The chemical problem at this site on isochorismatase, from Oscillospiraceae, is one of mixed surfaces. Aromatic and aliphatic side chains lie beside loops that expose amides, backbone polar groups and charges. A binder has to cover the oily parts while compensating the polar groups for the water it displaces. The binder here is a nanobody (VHH) of 115 residues.

Target sequence, possibly one domain of the protein: MPDHNALLVIELQNDFLWEQRKEKFPYPTEALIQAVNAEIDARSADGWDVIYIAQIFPDTPSNHIIFDFCIEGTEGAKLYSGLHVASELYFEKNVADTFLAKDFAAFMEQQGYSHIELCGTDEAGSIAATAKGALKTGAAVSIRKNCVASRFPANKLAPIRYELKTLGVQYV

Starting nanobody: QVQLQESGGGLVQPGGSLRLSCAASGSILSDYINGWYRQPPGKQREWVATINDYFGEFYADSVKGRFAISRDNAKNTVYLQMNDLKPEDTAVYYCNADIDKDDSWGQGTQVTVSS

Here is the predicted structure of the unmutated complex.
Amino acid sequence: MPDHNALLVIELQNDFLWEQRKEKFPYPTEALIQAVNAEIDARSADGWDVIYIAQIFPDTPSNHIIFDFCIEGTEGAKLYSGLHVASELYFEKNVADTFLAKDFAAFMEQQGYSHIELCGTDEAGSIAATAKGALKTGAAVSIRKNCVASRFPANKLAPIRYELKTLGVQYV
Amino acid sequence: QVQLQESGGGLVQPGGSLRLSCAASGSILSDYINGWYRQPPGKQREWVATINDYFGEFYADSVKGRFAISRDNAKNTVYLQMNDLKPEDTAVYYCNADIDKDDSWGQGTQVTVSS
């Protein structure tokens, strides 16, 4: 099969990465974005599709009460301004496993990628869930170690990493 | 499509407790945002509580500290523990599972808080 490869850039949005959000989302924004931007540039130069995935909750009265982040149409829901944008491939989801978003799943089925690499946040959340979803497509799946971050403690991360590696996800 | 069935409603005196259950079939409930909503007599449906594995548990101010949402993944069931019940908690309670703006709802279970 000819190589057809994708880099998934997951949840690198203002509400997760702004300095004023660090109490809730203590991600190392500068270091993470620098590493992810380098990966985006490298994979784009190699002819990979770069696909952006955003956590988006619909703009409803209840969602403003339930969630105070990633509300559709807000500045917080937008991709972080320092993130390199190498394509117009952009998909929205409201749950952790991106492959449960029907438009994304249909697109990925049509493309038939041989290799799917993940970066972004959260390694214990949407990254882990989406990596499992990606494995079900039959693609080789990898996570770029320096291009992920987590707000969860090591005792949560360790079993998740073990499970992913056991399932066939490569940490590179 | 997930199918949802609520149970555990009933008549209870003020100050009492009930535990509502929402059993799911057809899909894995933990793949969804799970919630409880209620419709008091003569009013619109209102949000009560939400659980999501990665973002946590959320409660309406009117129930915070009295109600607790939880999920048992082995039983594919979400619960609402309701303590210190008040007459204003009287409503039909609905379980919700939401994914990709595509909601599934149960048929509802009646909770009546009265002397």

Numbering runs sequentially along each chain and follows no antibody scheme. All structures and effects on binding come from structure prediction, so they are presumably reasonable guesses, and none is measured. Each mutant is built on the current lead, initially the starting nanobody, and compared with it. All replacements are in the binder.

Bottom line on D100N, in CDR3: predicted binding is about unchanged. The aspartate makes a backbone hydrogen bond to target N94, rests on target A101 and hydrogen-bonds to the backbone of target K102. Asparagine keeps the first two interactions and trades the last for hydrogen bonds to the backbone of target N94 and L100. An amide of similar size seems to make this an even exchange. The starting design remains the lead.

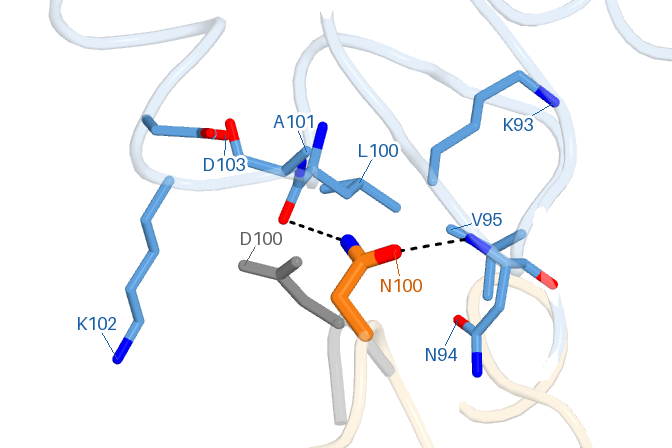
D100N near target N94, L100, A101 and K102, with the old side chain gray, the new one orange and target residues blue. Throughout, dashed lines are the polar contacts of just the one model drawn; the text counts only contacts that most of the models share.

According to the prediction, the D103E variant binds the target better than the current lead. Neither the aspartate nor the glutamate at this CDR3 position has a lasting contact with the target, so the contacts do not explain the gain. The longer side chain might influence the shape of the loop, but that is conjecture. D103E is carried forward.

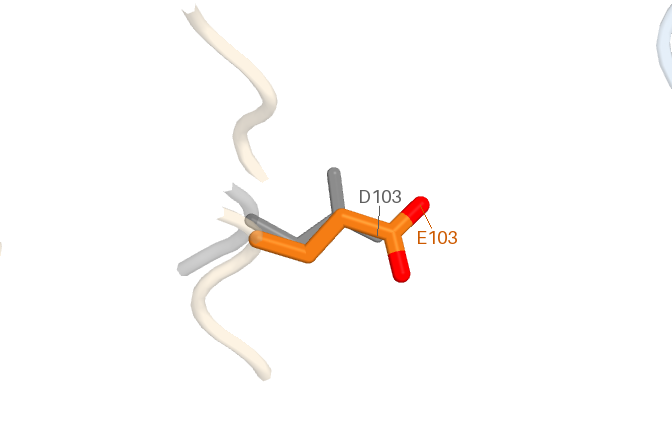
D103E, with no target residue close enough to be drawn.

With F58Y present in CDR2, the binder's hold on the target is expected to stay much the same. Both rings lie against target I66 and F67. The added hydroxyl finds no partner on the target, which suggests that the ring does the work and the hydroxyl is merely tolerated. The lead keeps F58.

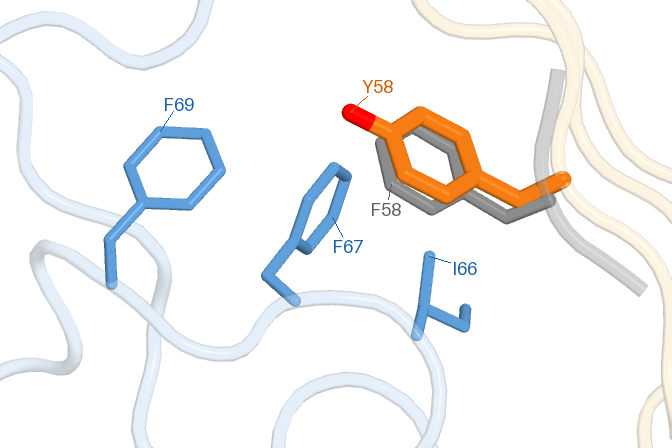
F58Y beside target I66, F67 and F69.

Relative to the current lead, I99Y is predicted to bind worse. In CDR3, the isoleucine fits against target V95 and L100, an aliphatic side chain on an aliphatic patch. The tyrosine mutant cannot be placed on the target reliably, so there are no new contacts to interpret. A long, flat ring may suit this patch less well than a compact, branched side chain. I99 stays.

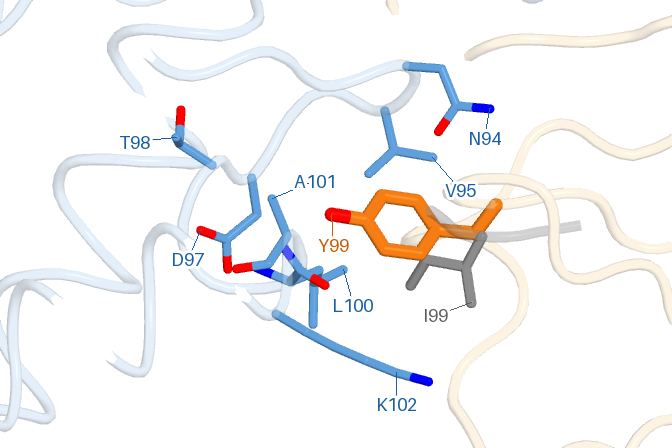
I99Y with target N94, V95, L100 and K102 nearby.

Bottom line on F55M: much poorer predicted binding. This CDR2 phenylalanine sits among target F16, Q55, F57 and F69, a largely aromatic pocket. With methionine, the model settles on no trustworthy arrangement of the complex. Methionine is hydrophobic too, so the likely deficit is the broad, rigid face that a ring offers to neighbouring rings. The replacement is dropped.

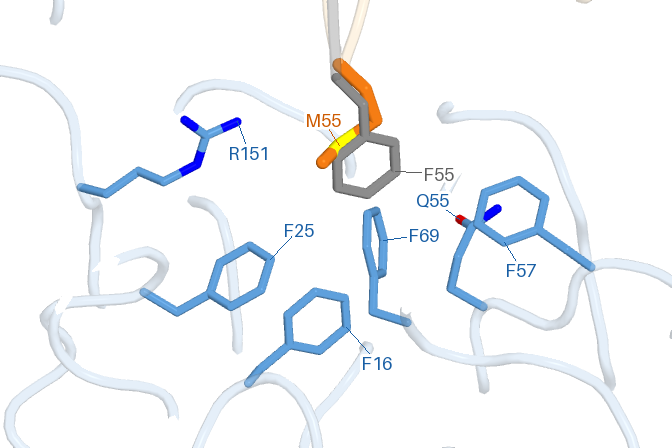
F55M among target F16, F25, Q55, F57 and F69.

The K101Y variant is predicted to bind the target better than the current lead. The CDR3 lysine leans on target P58 and forms a salt bridge with target E72. Tyrosine gives up that ion pair, but packs against target P58, K93 and N94 and hydrogen-bonds to the backbone of target I56 and K93. Elsewhere, binder I33 reaches target F67, and binder D98 gains a hydrogen bond to target N94. A ring that covers surface while its hydroxyl meets backbone is plausibly worth more than a salt bridge on a flexible side chain. The lead becomes D103E+K101Y.

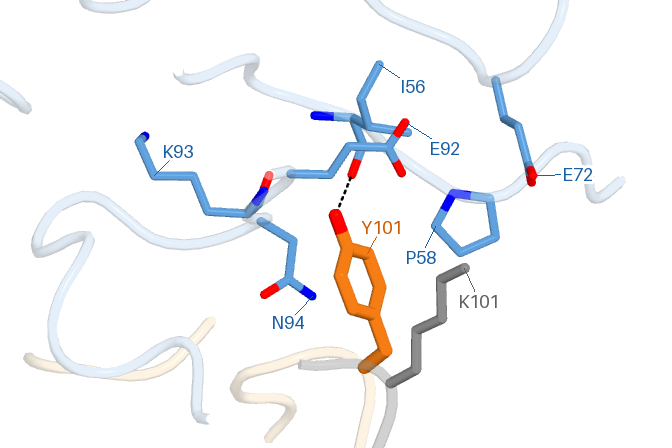
K101Y near target I56, P58, E72, K93 and N94.

Once D98F is present in CDR3, the modelled hold on the target loosens. The aspartate's hydrogen bond to target N94 gives way to ring packing on target P58 and N94. Binder I33 shifts from target N94 to V95, binder Y54 loses its backbone hydrogen bond to target R151, and binder F55 leaves target F16. The new packing apparently cannot repay the lost polar contact and the disturbance across the interface. D98 is retained.

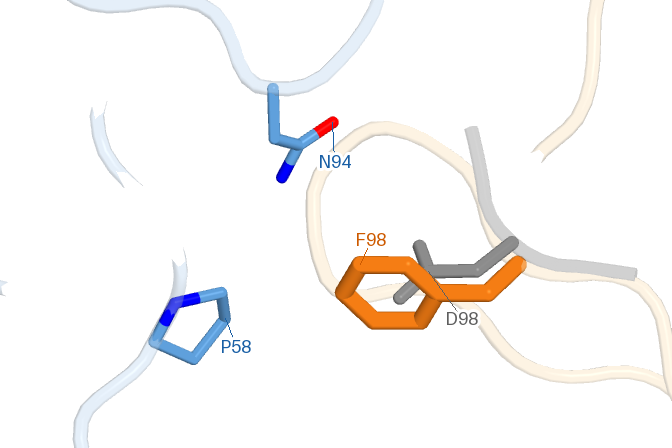
D98F beside target P58 and N94.

Relative to the current lead, which now carries Y101, I99Y is again expected to bind worse. This time the contacts can be read. Tyrosine packs on target L100 and hydrogen-bonds to its backbone, but lacks the isoleucine's contact with target V95. Next door, binder D100 loses its backbone hydrogen bond to target N94. The ring seems to gain its own hydrogen bond at the expense of the loop's fit, and the lead keeps I99.

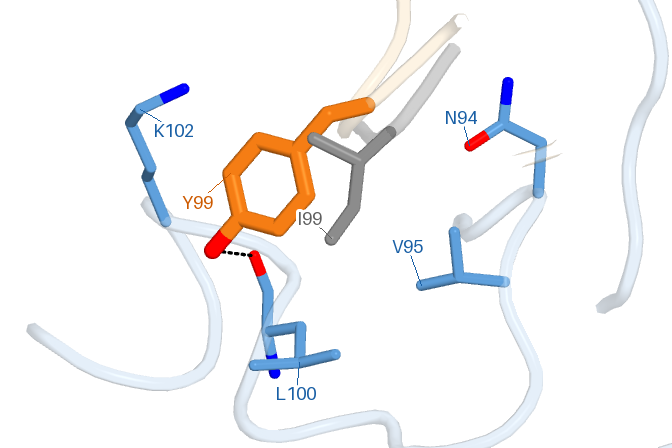
I99Y alongside target N94, V95, L100 and K102.

Bottom line on I33L, in CDR1: essentially no change in predicted binding. Isoleucine touches target F67 and N94, and leucine keeps both while adding target F57. The extra contact brings no clear benefit, so this position appears to accept either branching pattern. I33 stays.

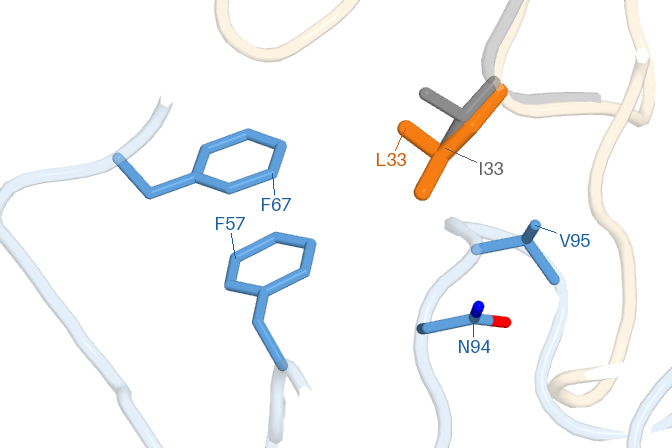
I33L near target F57, F67, N94 and V95.

By prediction, the N52M variant binds the target far better than the current lead. The CDR2 asparagine makes no persistent contact, whereas methionine lies against target F57 and F67. Its neighbours redistribute: binder F55 exchanges target F57 for F25, binder F58 gains target F69, and binder I33 releases target F67. A flexible, nonpolar side chain with a polarizable sulfur suits aromatic faces, and it probably fills space that the short amide leaves unused. The lead becomes D103E+K101Y+N52M.

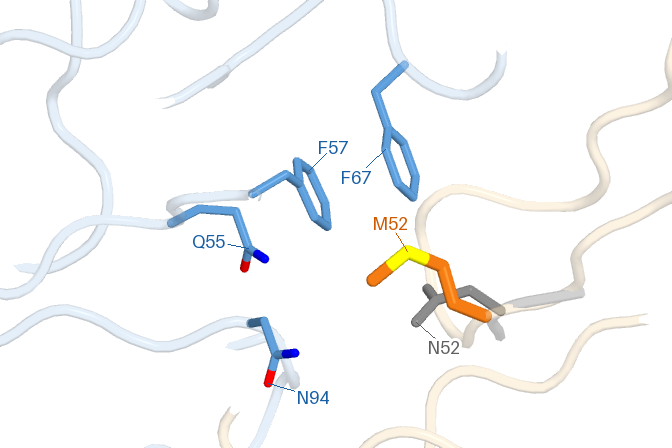
N52M next to target Q55, F57, F67 and N94.

With D98S in place, the binder's hold is expected to weaken. Serine does not maintain the hydrogen bond to target N94, or any other target contact. Binder D100 also loses its packing on target A101, along with the backbone hydrogen bond and salt bridge it has with target K102 in the current lead. New interactions, a hydrogen bond from binder Y101 to target E72 and a salt bridge from binder D102 to target K102, do not make up the difference. Since a small side chain and a large one both fall short, the aspartate's own hydrogen bond probably helps position CDR3. The lead is unchanged.

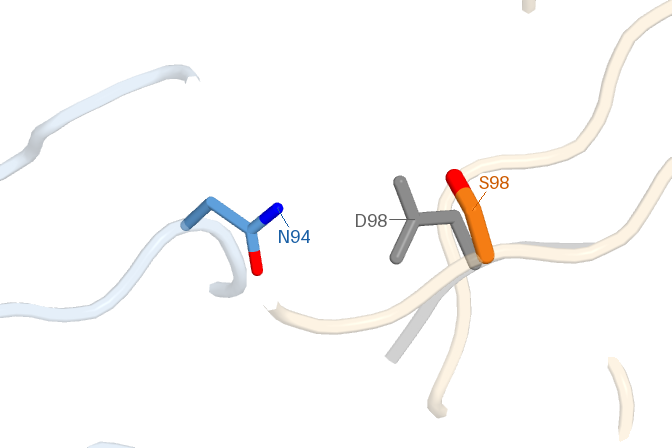
D98S beside target N94.

Compared with the current lead, F55L is predicted to bind worse. Phenylalanine now touches target F16, F25, Q55 and F69, and leucine retains only F69. Binder M52 picks up target V95, while binder F58 loses target F69. As with methionine, hydrophobicity alone seems insufficient, and leucine appears too short to span the pocket. F55 stays.

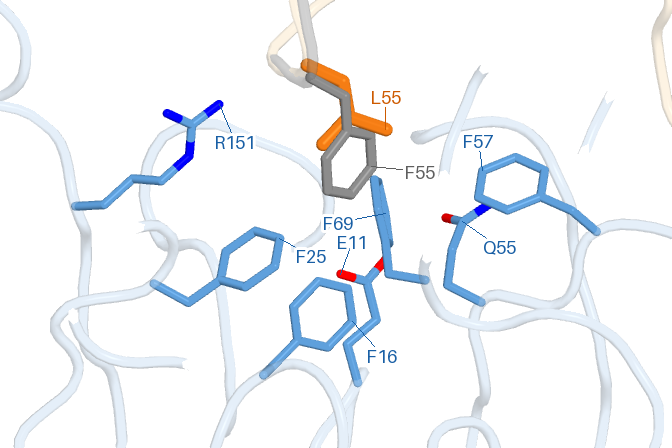
F55L among target F16, F25, Q55, F57 and F69.

Bottom line on Y101S: poorer binding in the model. Serine only grazes target P58 and N94, losing the tyrosine's close packing and its hydrogen bonds to the backbone of target I56 and K93. Both side chains carry a hydroxyl, so the result suggests that the ring is needed to cover the surface and deliver that group to its partners. The lead keeps Y101.

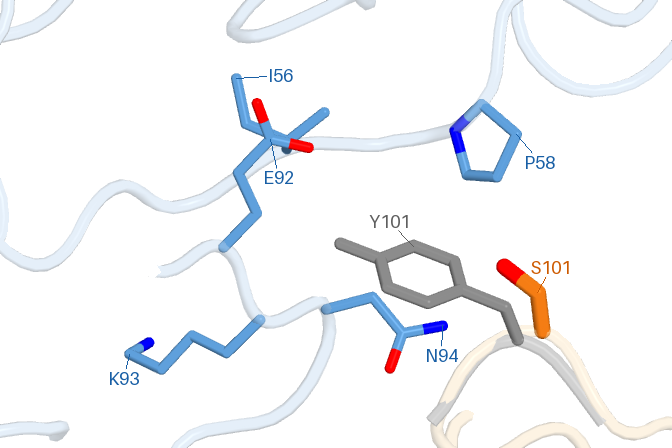
Y101S near target I56, P58, K93 and N94.

According to the prediction, the D98Y variant binds the target far worse than the current lead. Like phenylalanine, tyrosine rests on target P58 and N94 without restoring the aspartate's hydrogen bond. Binder I33 loses target N94, binder M52 loses target F67, and the salt bridge from binder D100 to target K102 disappears. Here too, the missing hydrogen bond and the added bulk probably unsettle the surrounding contacts. D98Y is discarded.

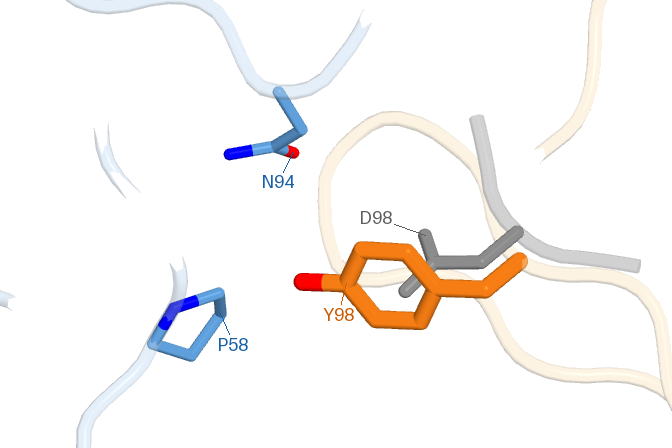
D98Y beside target P58 and N94.

With Y32D present in CDR1, the predicted hold on the target loosens greatly. The tyrosine only brushes target V95, yet the aspartate mutant yields no dependable binding geometry. So slight a contact does not explain so large a loss. The ring may support the binder's own loops, or a charge may be unwelcome near the valine. Y32 is retained.

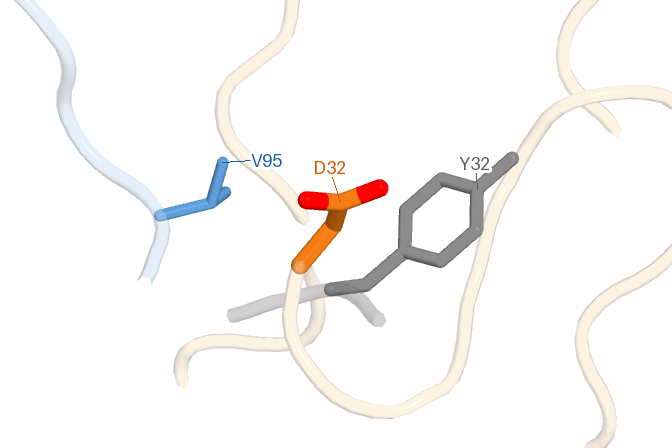
Y32D near target V95.

Relative to the current lead, M52E is expected to bind far worse. Methionine's packing on target F57 and F67 vanishes, glutamate makes no stable contact in its place, and binder F58 loses target F69. The two side chains are similar in length, which points to chemistry as the cause. A carboxylate is costly to strip of water, and aromatic faces offer it little in return. M52 stays.

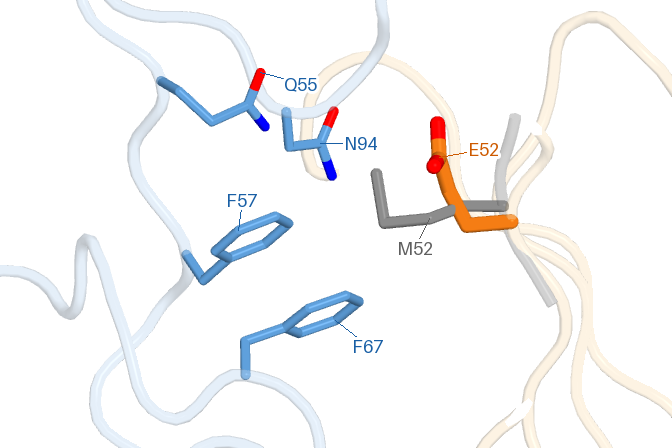
M52E next to target Q55, F57, F67 and N94.

Bottom line on F55R: much poorer computed binding. The phenylalanine's contacts with target F16, F25, Q55 and F69 have no readable counterpart, because the arginine mutant cannot be positioned with confidence. Arginine can pair with aromatic rings, but here it presumably brings a charge that is hard to bury while lacking the phenyl ring's fit. The lead keeps F55.

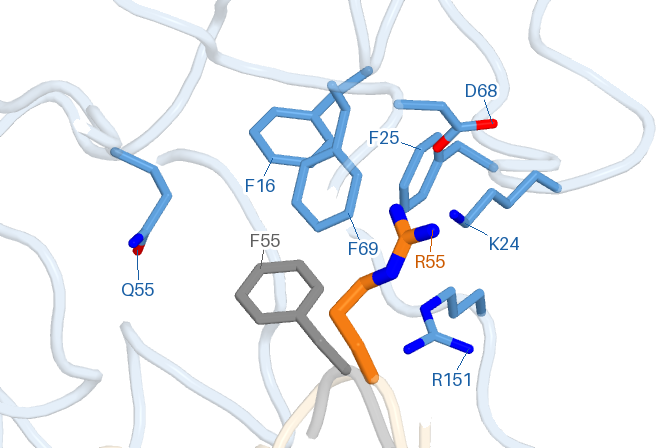
F55R laid onto the earlier design's pose, among target F16, F25, Q55, F69 and R151.

The D100S variant is predicted to bind the target worse than the current lead. Serine preserves the hydrogen bonds involving target N94 and the backbone of target K102, but loses the packing on target A101 and the salt bridge with K102. Binder D102 takes over that ion pair without rescuing the result. Asparagine keeps the A101 contact and is tolerated in the starting design, so size may matter alongside charge, although the differing backgrounds limit the comparison. D100 stays.

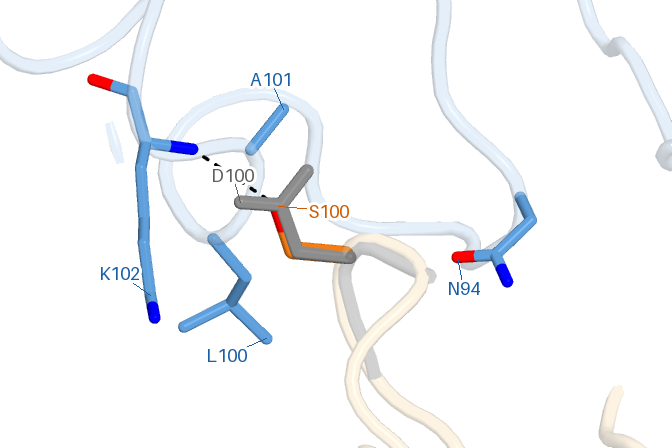
D100S near target N94, L100, A101 and K102.

The best design overall is N52M+K101Y+D103E. It is predicted to bind far better than the starting nanobody, and its interface is modelled with confidence.

Final sequence: QVQLQESGGGLVQPGGSLRLSCAASGSILSDYINGWYRQPPGKQREWVATIMDYFGEFYADSVKGRFAISRDNAKNTVYLQMNDLKPEDTAVYYCNADIDYDESWGQGTQVTVSS

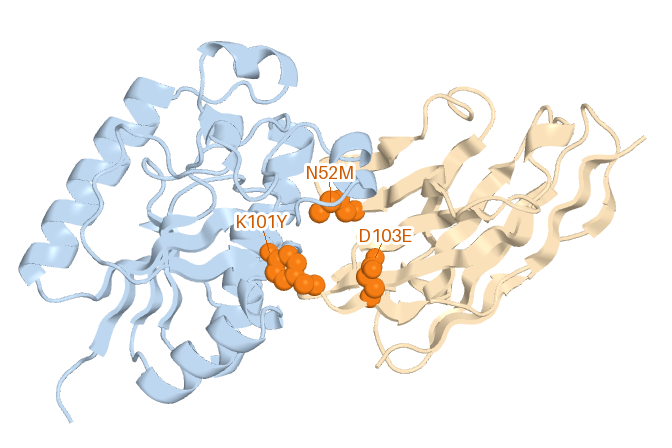
The whole final complex, with the target pale blue, the binder pale orange and the side chains of N52M, K101Y and D103E as orange spheres.

On the target's aromatic surface, the predictions favor nonpolar side chains of the right shape from CDR2. Binder position 55 wants phenylalanine against target F16, F25 and F69, in preference to leucine, methionine or arginine. Position 52 wants methionine against target F57 and F67, where asparagine and glutamate make no lasting contact. Position 58 accepts phenylalanine or tyrosine over target I66 and F67, and in CDR1 position 33 accepts isoleucine or leucine. Binder D31, W47, T50 and Y54 also contact the target, but remain untested.

Along the target stretch from K93 to K102, the predictions favor a CDR3 that alternates polar contacts with packing. Binder D98 hydrogen-bonds to target N94, and binder I99 fits target V95 and L100. Binder D100 meets target A101 and K102, with asparagine a possible substitute, and binder Y101 packs on target P58 while hydrogen-bonding to nearby backbone. Glutamate at binder 103 and tyrosine at binder 32 are also preferred, for reasons the contacts leave open. The models disfavor aromatic rings at binder 98, tyrosine at 99, serine at 98, 100 or 101, and the charges tried at 32, 52 and 55.